The binder covered a long stretch of DegU, a transcriptional regulatory protein from Actinomycetes. This surface, built from several helices and their connecting loops, mixed hydrophobic side chains with exposed backbone and a scattering of arginines.

Target sequence: MRPIRVLIVDDHALFAEALAARLGHEPDLVPLPVAADGRRALALAATERPHVVVLDMTLGAESGLDVLDRLRDRHPGVRVVVLTAADDLDAMVQAVRRGAVGWLSKTAGADLVARVVRAAAGQGGWIPPEVLGEVLRRLTAAGAAGTGGGTRPLAGLTPRELEVLQCMVDGLDRAGIADRLGLSANTVRTHTQNLLAKLGAHRAVEAITIAMRAGMRPTARG

Starting binder sequence: MSSLEKYINELEEEDKNPEHKELYEKARKFIRKYFPEEDDGFPKKSPGFKEEYAELYEEAVKAAESGNVPVEELAIMLRILFLLYGNQ

Predicted starting complex, target first:
């Protein structure tokens, strides 16, 4: 099987090196050189092509959320798992909105970290089960006070972007969208990135929420 | 009771339409089957997960056509859950 290339981003060098060494004991994981900041992380993402980035939310003066955004924008195929000392539900919700697929405490055992890295590489994710329902509640809640009483209109999307968004609401994954629309996977990725930018959404979760609140409903395919 | 079940219960308590009781029960059964509390937080791998999800999601969306807010939130919650866990 293809080994999973893992980039750890954490400004605590001893922790990051110890985690990399421990993950290196797993036969299917290949830890890459660690990064202490976002600039290094983006440089290594470009040259080492990680499948999964394990990202600390606190990188000195730099926000891990900003690094997450830049990774998504420049390397959209990379899956991001947050590993942090912070116990902050608001940060967890923000990270998921921005495209993180996993969230782990630094107190988590290395076995769980390895398993979440594997899930992320396999197009899955992991949120602590004890808070998963509350995270989903915050992601889905209608009429959240800070929304200003309006949803972003869909009027700025091209017809193709609307079709991709409709497929996302219909429950299709990227391969299913490509198949239904007769497009390549790369073309679907491009349309997805463009519609996300136009909606002000960081990831599919936000785009689907915006679309459904704007009145878009799954189509009856028969 | 899992945190997912607690959220579904809250949605049902907010829903004034008694015709949706069966939908919430199906949602809870789906959660109990695929997201049991005794696990490490990973859904059970099962060949039927995608099919059962799709049926439940379509049912929730159909019920939401009337503009019922709790069922709309259920549908969105199910879609997000699939984004996180549906690929494996």
């Amino acid at each position: 099987m293809r080994p999973i290339r893992v980039l750890i981003v954490d400004d605590h060098a001893l922790f990051a090196e110890a985690l990399a060494a421990r993950l290196g004991h797993e036969p299917d994981l290949v830890p890459l050189p660690v990064a202490a900041d976002g600039r290094r992380a983006l440089a290594l993402a470009a040259t080492e092509r990680p499948h999964v980035v394990v990202l600390d939310m606190t990188l000195g003066a730099e926000s891990g959320l900003d690094v997450l955004d830049r990774l998504r924008d420049r390397h959209p195929g990379v899956r991001v798992v947050v590993l942090t000392a912070a116990d902050d539900l608001d940060a967890m919700v923000q990270a998921v909105r921005r495209g993180a697929v996993g969230w782990l405490s630094k107190t988590a055992g290395a076995d769980l970290v390895a398993r979440v890295v594997r899930a992320a590489a396999g197009q899955g994710g992991w949120i602590p089960p004890e808070v998963l329902g509350e995270v989903l509640r915050r992601l889905t809640a209608a009429g959240a006070a800070g929304t200003g009483g309006g949803t972003r209109p869909l009027a700025g999307l091209t017809p193709r972007e609307l079709e991709v968004l409709q497929c996302m609401v219909d429950g299709l994954d990227r391969a299913g969208i490509a198949d239904r629309l007769g497009l390549s996977a790369n073309t679907v990725r491009t349309h997805t990135q463009n519609l996300l930018a136009k909606l002000g959404a960081h990831r599919a979760v936000e785009a689907i929420t915006i679309a459904m609140r704007a009145g878009m409903r799954p189509t009856a395919r028969g | 009771m899992s945190s997912l079940e607690k959220y579904i219960n809250e949605l049902e308590e907010e829903d004034k339409n008694p015709e949706h009781k069966e939908l919430y029960e199906k949602a809870r059964k789906f959660i109990r089957k695929y997201f049991p509390e005794e696990d490490d937080g990973f859904p059970k791998k099962s060949p039927g997960f995608k099919e059962e999800y799709a049926e439940l999601y379509e049912e929730a969306v159909k019920a939401a056509e009337s503009g019922n807010v709790p069922v709309e939130e259920l549908a969105i919650m199910l879609r997000i859950l699939f984004l996180l866990y549906g690929n494996q």

The starting design, an 88-residue minibinder, laid its fourth helix across target Leu136, Thr140 and Val205. Its first helix met the target around Leu132, a loop reached Arg115 and Trp126, and its third helix approached Arg217 and Pro218. Every structure and binding outcome here was computed, and none was measured. Each mutant was compared with the template, meaning the best design so far, and all mutations were in the binder.

## Position 73

The first mutation was glutamate 73 to lysine, in the fourth helix. The glutamate had touched target Ala141 and hydrogen-bonded to the backbone of Ala142. The change was predicted to be favorable for binding, and the mutant became the template.

Lys73 lay against target Thr140 instead, while binder Phe42 lost touch with target Ala119. Lysine's long aliphatic stem may have suited the threonine, though the contacts did not fully explain the gain.

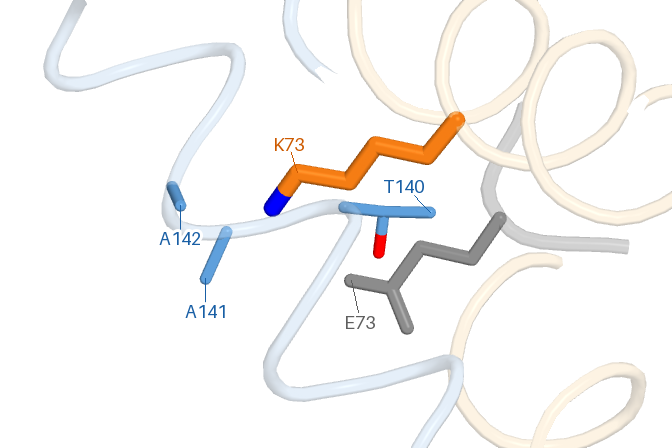
Glutamate 73 to lysine beside target Thr140, Ala141 and Ala142, with the old side chain in gray, the new one in orange and target residues in blue. In every panel, a dashed line is a polar contact in that particular model; the text follows the consensus of the predictions, so the two can differ.

## Position 73 again

Lysine 73, resting on target Thr140, was changed to arginine. This rendered the binder about as potent as before in the prediction, so lysine stayed.

Arg73 kept the threonine contact and brought its positive charge near target Arg213. Either long, basic side chain apparently served, despite the possible repulsion.

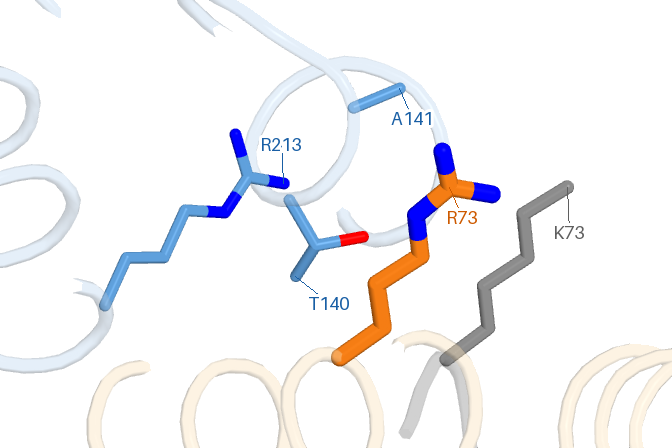
Lysine 73 to arginine, with target Thr140, Ala141 and Arg213.

## Position 84

Leucine 84, near the end of the fourth helix, was changed to alanine. Its backbone had hydrogen-bonded to that of target Gly125. The takeaway was that modelled binding deteriorated sharply, and leucine was retained.

Ala84 preserved that bond, so the contacts did not account for the loss. Leucine's bulk may have filled space or steadied the helix in a way that a methyl group could not.

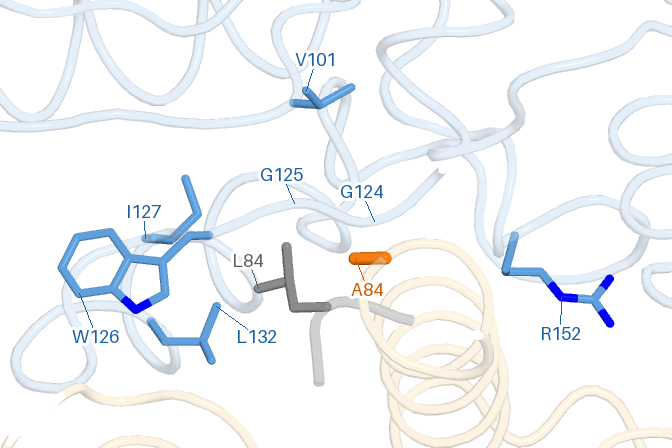
Leucine 84 to alanine, with target residues including Val101, Gly125, Trp126 and Ile127.

## Position 72

Glutamate 72, which had no stable target contact in this template, was changed to glutamine. The variant showed essentially unchanged predicted binding and was set aside.

Gln72 leaned against target Arg213. Neither that contact nor the removal of a negative charge seemed to matter much.

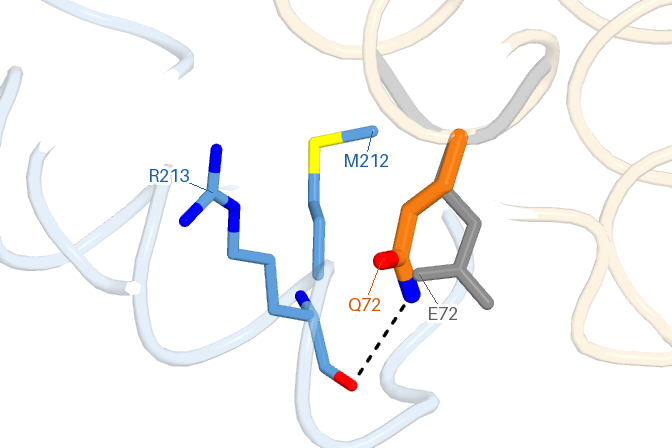
Glutamate 72 to glutamine near target Met212 and Arg213, with the old binder laid onto the new pose.

## Positions 61, 65 and 66

This mutant combined valine 61 to isoleucine, glutamate 65 to phenylalanine and serine 66 to arginine. None of these third-helix residues had held a steady contact with the target. Computed binding afterward was weaker, and the template stood.

The replacements found no lasting partners either. The pose shifted, and binder Ser3 lost its hydrogen bond to the backbone of target Leu132. Added bulk may have disturbed the fit, but no single mutation could be blamed.

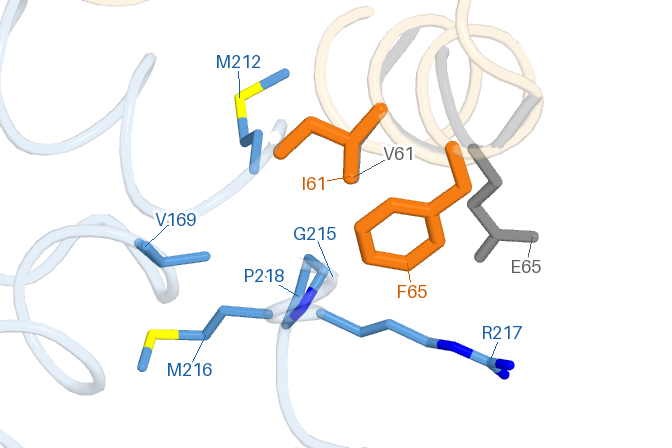
Valine 61 to isoleucine and glutamate 65 to phenylalanine near target Met212, Arg217 and Pro218, with the old binder laid onto the new pose.

## Positions 37, 77 and 84

Next came glutamate 37 to valine, methionine 77 to alanine and leucine 84 to phenylalanine. The loop glutamate had no regular partner, the methionine touched target Leu136, and the leucine made its backbone bond to target Gly125. The combination was predicted to be favorable for binding, and all three mutations entered the template.

Val37 met target Pro129, and Ala77 still reached Leu136. Phe84 kept the backbone bond and nestled among target Val96, Val101, Gly125 and Ile127, while binder Phe42 regained target Ala119. An aromatic ring filling this hydrophobic pocket would fit the earlier penalty for alanine at 84, although its contribution was not isolated.

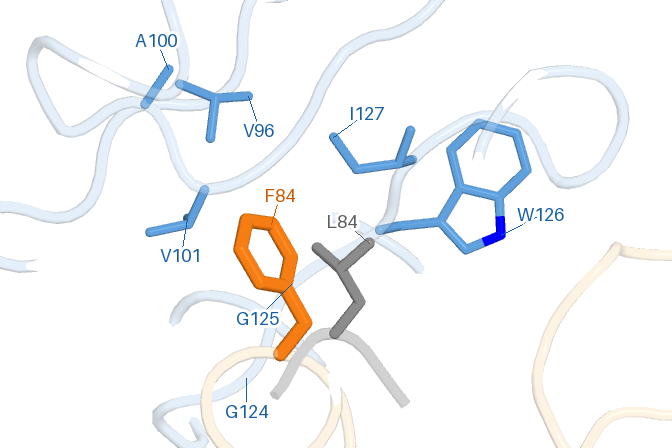
Leucine 84 to phenylalanine, with target residues including Val96, Val101, Gly125 and Ile127.

## Position 81

Leucine 81, which lay against target Leu132 and Leu136, was changed to proline. This rendered the binder far less potent in the prediction, and the mutation was dropped.

Pro81 reached only Leu136. Binder Tyr7, Lys73 and Ala77 also lost contacts, though Ser3 gained a hydrogen bond to the backbone of target Glu130. Proline lacks the amide hydrogen needed within a helix, so it probably distorted this central segment as well as shrinking its hydrophobic face.

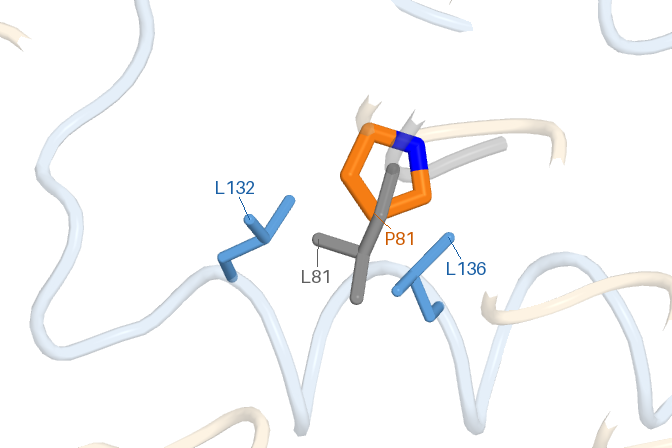
Leucine 81 to proline, with target Leu132 and Leu136.

## Positions 37, 40 and 82

The mutations were valine 37 to phenylalanine, aspartate 40 to tryptophan and phenylalanine 82 to asparagine. Val37 had touched target Pro129, Asp40 had a salt bridge with target Arg115 and a backbone hydrogen bond to Trp126, and Phe82 had no steady contact. Taken together, modelled binding held steady, and the template was kept.

Phe37 and Asn82 had no consistent partners. Trp40 retained the backbone bond and lay against target Asp111 and Leu112, while binder Phe42 lost target Ala119. Neighboring binder Asp39 took over the Arg115 salt bridge, which may have helped offset the losses.

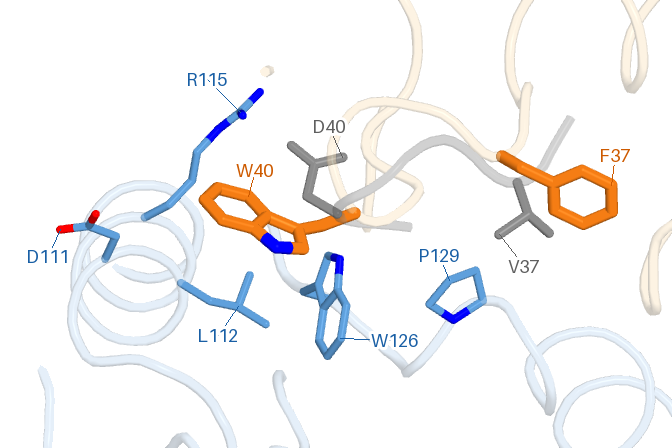
Aspartate 40 to tryptophan and valine 37 to phenylalanine, with target Asp111, Leu112, Arg115, Trp126 and Pro129.

## Position 10

Glutamate 10, in the first helix, had only grazed target Arg137 and was changed to alanine. The variant showed about the same computed binding and was not adopted.

Ala10 made no steady contact, and elsewhere binder Glu72 formed a salt bridge with target Arg217. The marginal contact at position 10 had apparently contributed little.

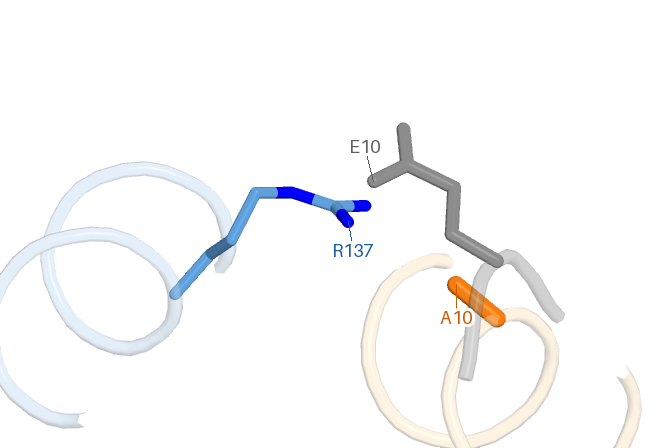
Glutamate 10 to alanine, with target Arg137.

## Position 4

Leucine 4, touching target Leu132, was changed to isoleucine. Predicted binding after this mutation was much the same, so leucine remained.

Ile4 reached both Leu132 and Leu136. The two isomers seemed to cover this hydrophobic patch comparably, showing that an extra contact need not bring a gain.

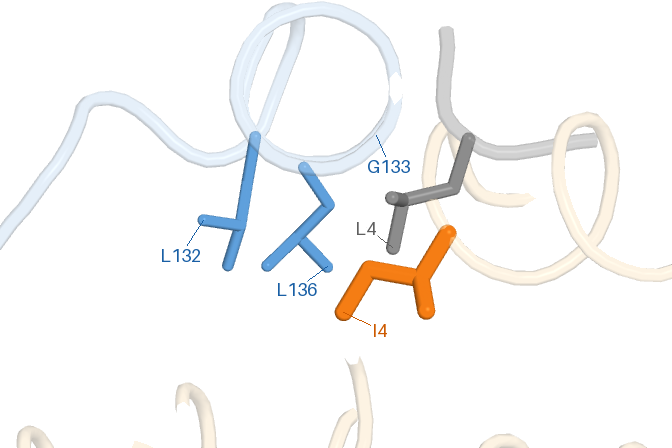
Leucine 4 to isoleucine, with target Leu132, Gly133 and Leu136.

## Positions 65, 72 and 73

This mutant carried glutamate 65 to leucine, glutamate 72 to leucine and lysine 73 to phenylalanine. The glutamates had brushed target Arg217 and Arg213, respectively, and the lysine rested on Thr140. The set was predicted to be strongly unfavorable for binding and was discarded.

Leu65 met target Arg217 and Leu72 met Met212, but Phe73 only skimmed Thr140 and Arg213, and binder Ala77 lost target Leu136. Three hydrophobic replacements may have been a poor match for this arginine-rich edge, though their separate effects were unknown.

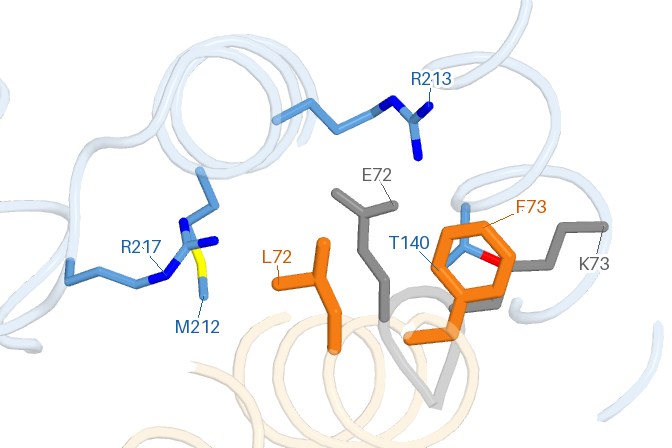
Glutamate 72 to leucine and lysine 73 to phenylalanine, with target Thr140, Met212, Arg213 and Arg217.

## Position 83

Leucine 83, in contact with target Ile208, was changed to phenylalanine. This left the binder neither more nor less potent in the model, and the template was unchanged.

Phe83 touched target Val205 instead. Trading one hydrophobic partner for another was plausibly an even exchange.

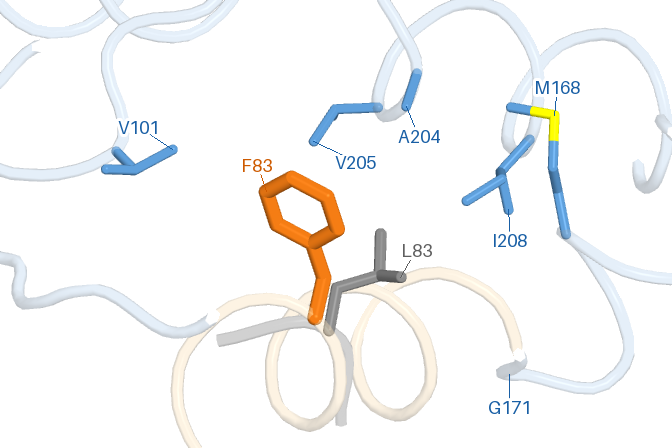
Leucine 83 to phenylalanine, with target residues including Met168, Val205 and Ile208.

## Positions 42, 57 and 80

Here the mutations were phenylalanine 42 to leucine, tyrosine 57 to phenylalanine and isoleucine 80 to glutamine. On the target, Phe42 had covered Arg115, Val116, Ala119 and Trp126, Tyr57 had touched Met212 and Pro218, and Ile80 had met Leu136, Leu139 and Val205. The upshot was that predicted binding deteriorated greatly, and none was kept.

Leu42 lost Val116 and Ala119, Phe57 had no steady contact, and Gln80 lost Val205. The pose shifted, costing binder Ser3, Tyr7 and Ile76 contacts too. A smaller side chain at 42, a missing hydroxyl at 57 and a polar amide amid hydrophobic residues at 80 could each have contributed.

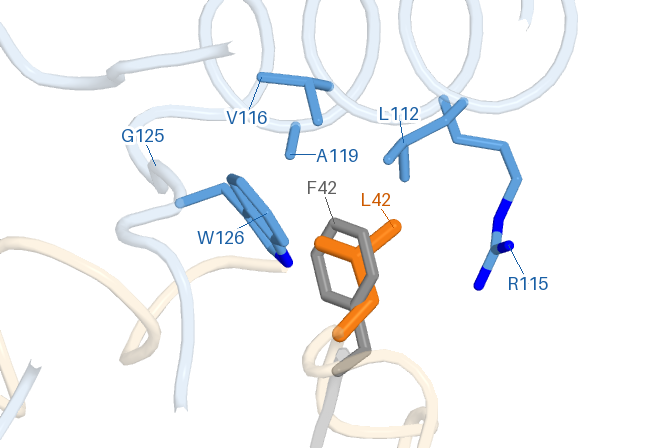
Phenylalanine 42 to leucine, with target residues including Arg115, Val116, Ala119 and Trp126.

## Position 61

Valine 61, which in this template leaned on target Arg217, was changed to serine. The variant showed better predicted binding and became the template.

Ser61 touched target Pro218 and made a backbone hydrogen bond to Arg217. That arginine also gained a backbone hydrogen bond from binder Ala64 and a salt bridge with binder Glu72. The smaller side chain probably let the third helix settle closer to this target loop.

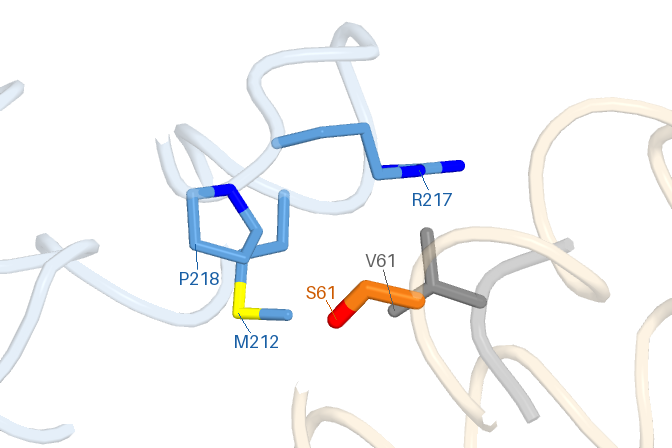
Valine 61 to serine, with target Met212, Arg217 and Pro218.

## Position 61 again

Serine 61, with its backbone bond to target Arg217 and contact with Pro218, was changed to glutamine. Binding afterward was predicted to be weaker, so serine stayed.

Gln61 kept Pro218 but lost the hydrogen bond, while binder Glu72 and Ile76 parted from target Arg213 and Thr209, respectively. Since glutamine is also polar, small size seemed the likelier source of serine's advantage.

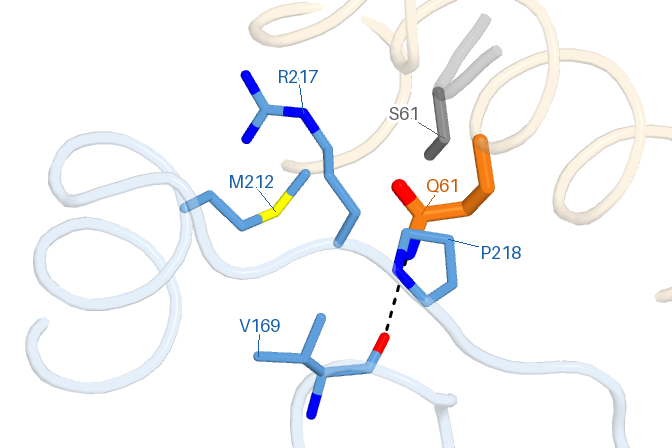
Serine 61 to glutamine, with target Val169, Met212, Arg217 and Pro218.

## Positions 4, 42 and 85

This mutant joined leucine 4 to isoleucine, phenylalanine 42 to tyrosine and tyrosine 85 to alanine. Leu4 had touched target Leu132, and Phe42 had covered target Arg115, Val116, Ala119 and Trp126. Tyr85 had lain against target Trp126 and Leu132 and hydrogen-bonded to the backbone of Ile127. The combination was computed to be highly unfavorable for binding and was not carried forward.

Ile4 again reached Leu132 and Leu136, and binder Phe84 gained target Leu132. However, Tyr42 met only Gly125 and Trp126, and Ala85 merely grazed Gly124. Because isoleucine 4 had been neutral alone, the loss probably came from one or both aromatic positions.

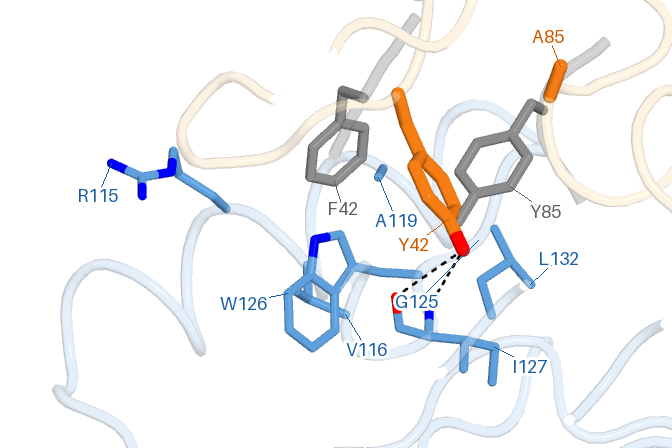
Phenylalanine 42 to tyrosine and tyrosine 85 to alanine, with target residues including Arg115, Val116, Trp126, Ile127 and Leu132.

## The resulting design

The best design overall was the serine 61 mutant, carrying glutamate 37 to valine, valine 61 to serine, glutamate 73 to lysine, methionine 77 to alanine and leucine 84 to phenylalanine. Its predicted binding was far better than that of the start, and its interface was modelled with confidence.

Final binder sequence: MSSLEKYINELEEEDKNPEHKELYEKARKFIRKYFPVEDDGFPKKSPGFKEEYAELYEEASKAAESGNVPVEKLAIALRILFLFYGNQ

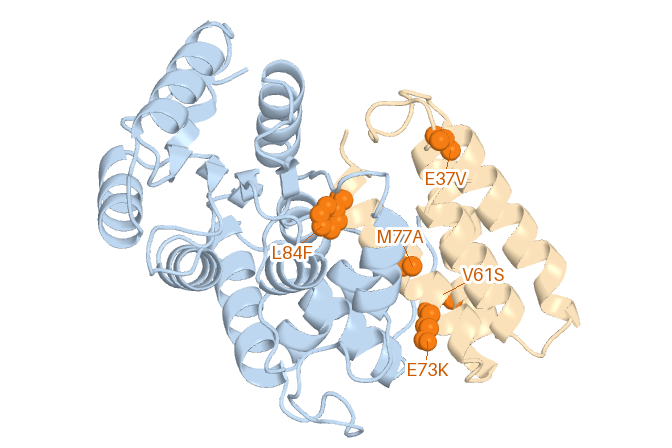
The whole final complex, with the target in pale blue, the binder in pale orange and side chains that differ from the start as orange spheres.

The predictions favored an unbroken fourth helix with a hydrophobic face: binder Ile80 and Leu81 over target Leu136, and a large side chain at 84, with phenylalanine filling the pocket by target Val96, Val101 and Ile127. Binder Phe42 and Tyr85 flanked target Trp126, and Tyr57 met target Met212 and Pro218. These, like Ile80, appeared worth preserving, although they were only changed in combinations.

At the edges, the models preferred small serine at binder position 61, beside target Arg217, and lysine or arginine at 73, against target Thr140. Binder positions 4, 10, 72 and 83 tolerated the single mutations tried. The predictions argued against proline at 81, alanine at 84 and glutamine at 61 and, less certainly, against a polar residue at 80 or a cluster of hydrophobic side chains facing target Arg213 and Arg217.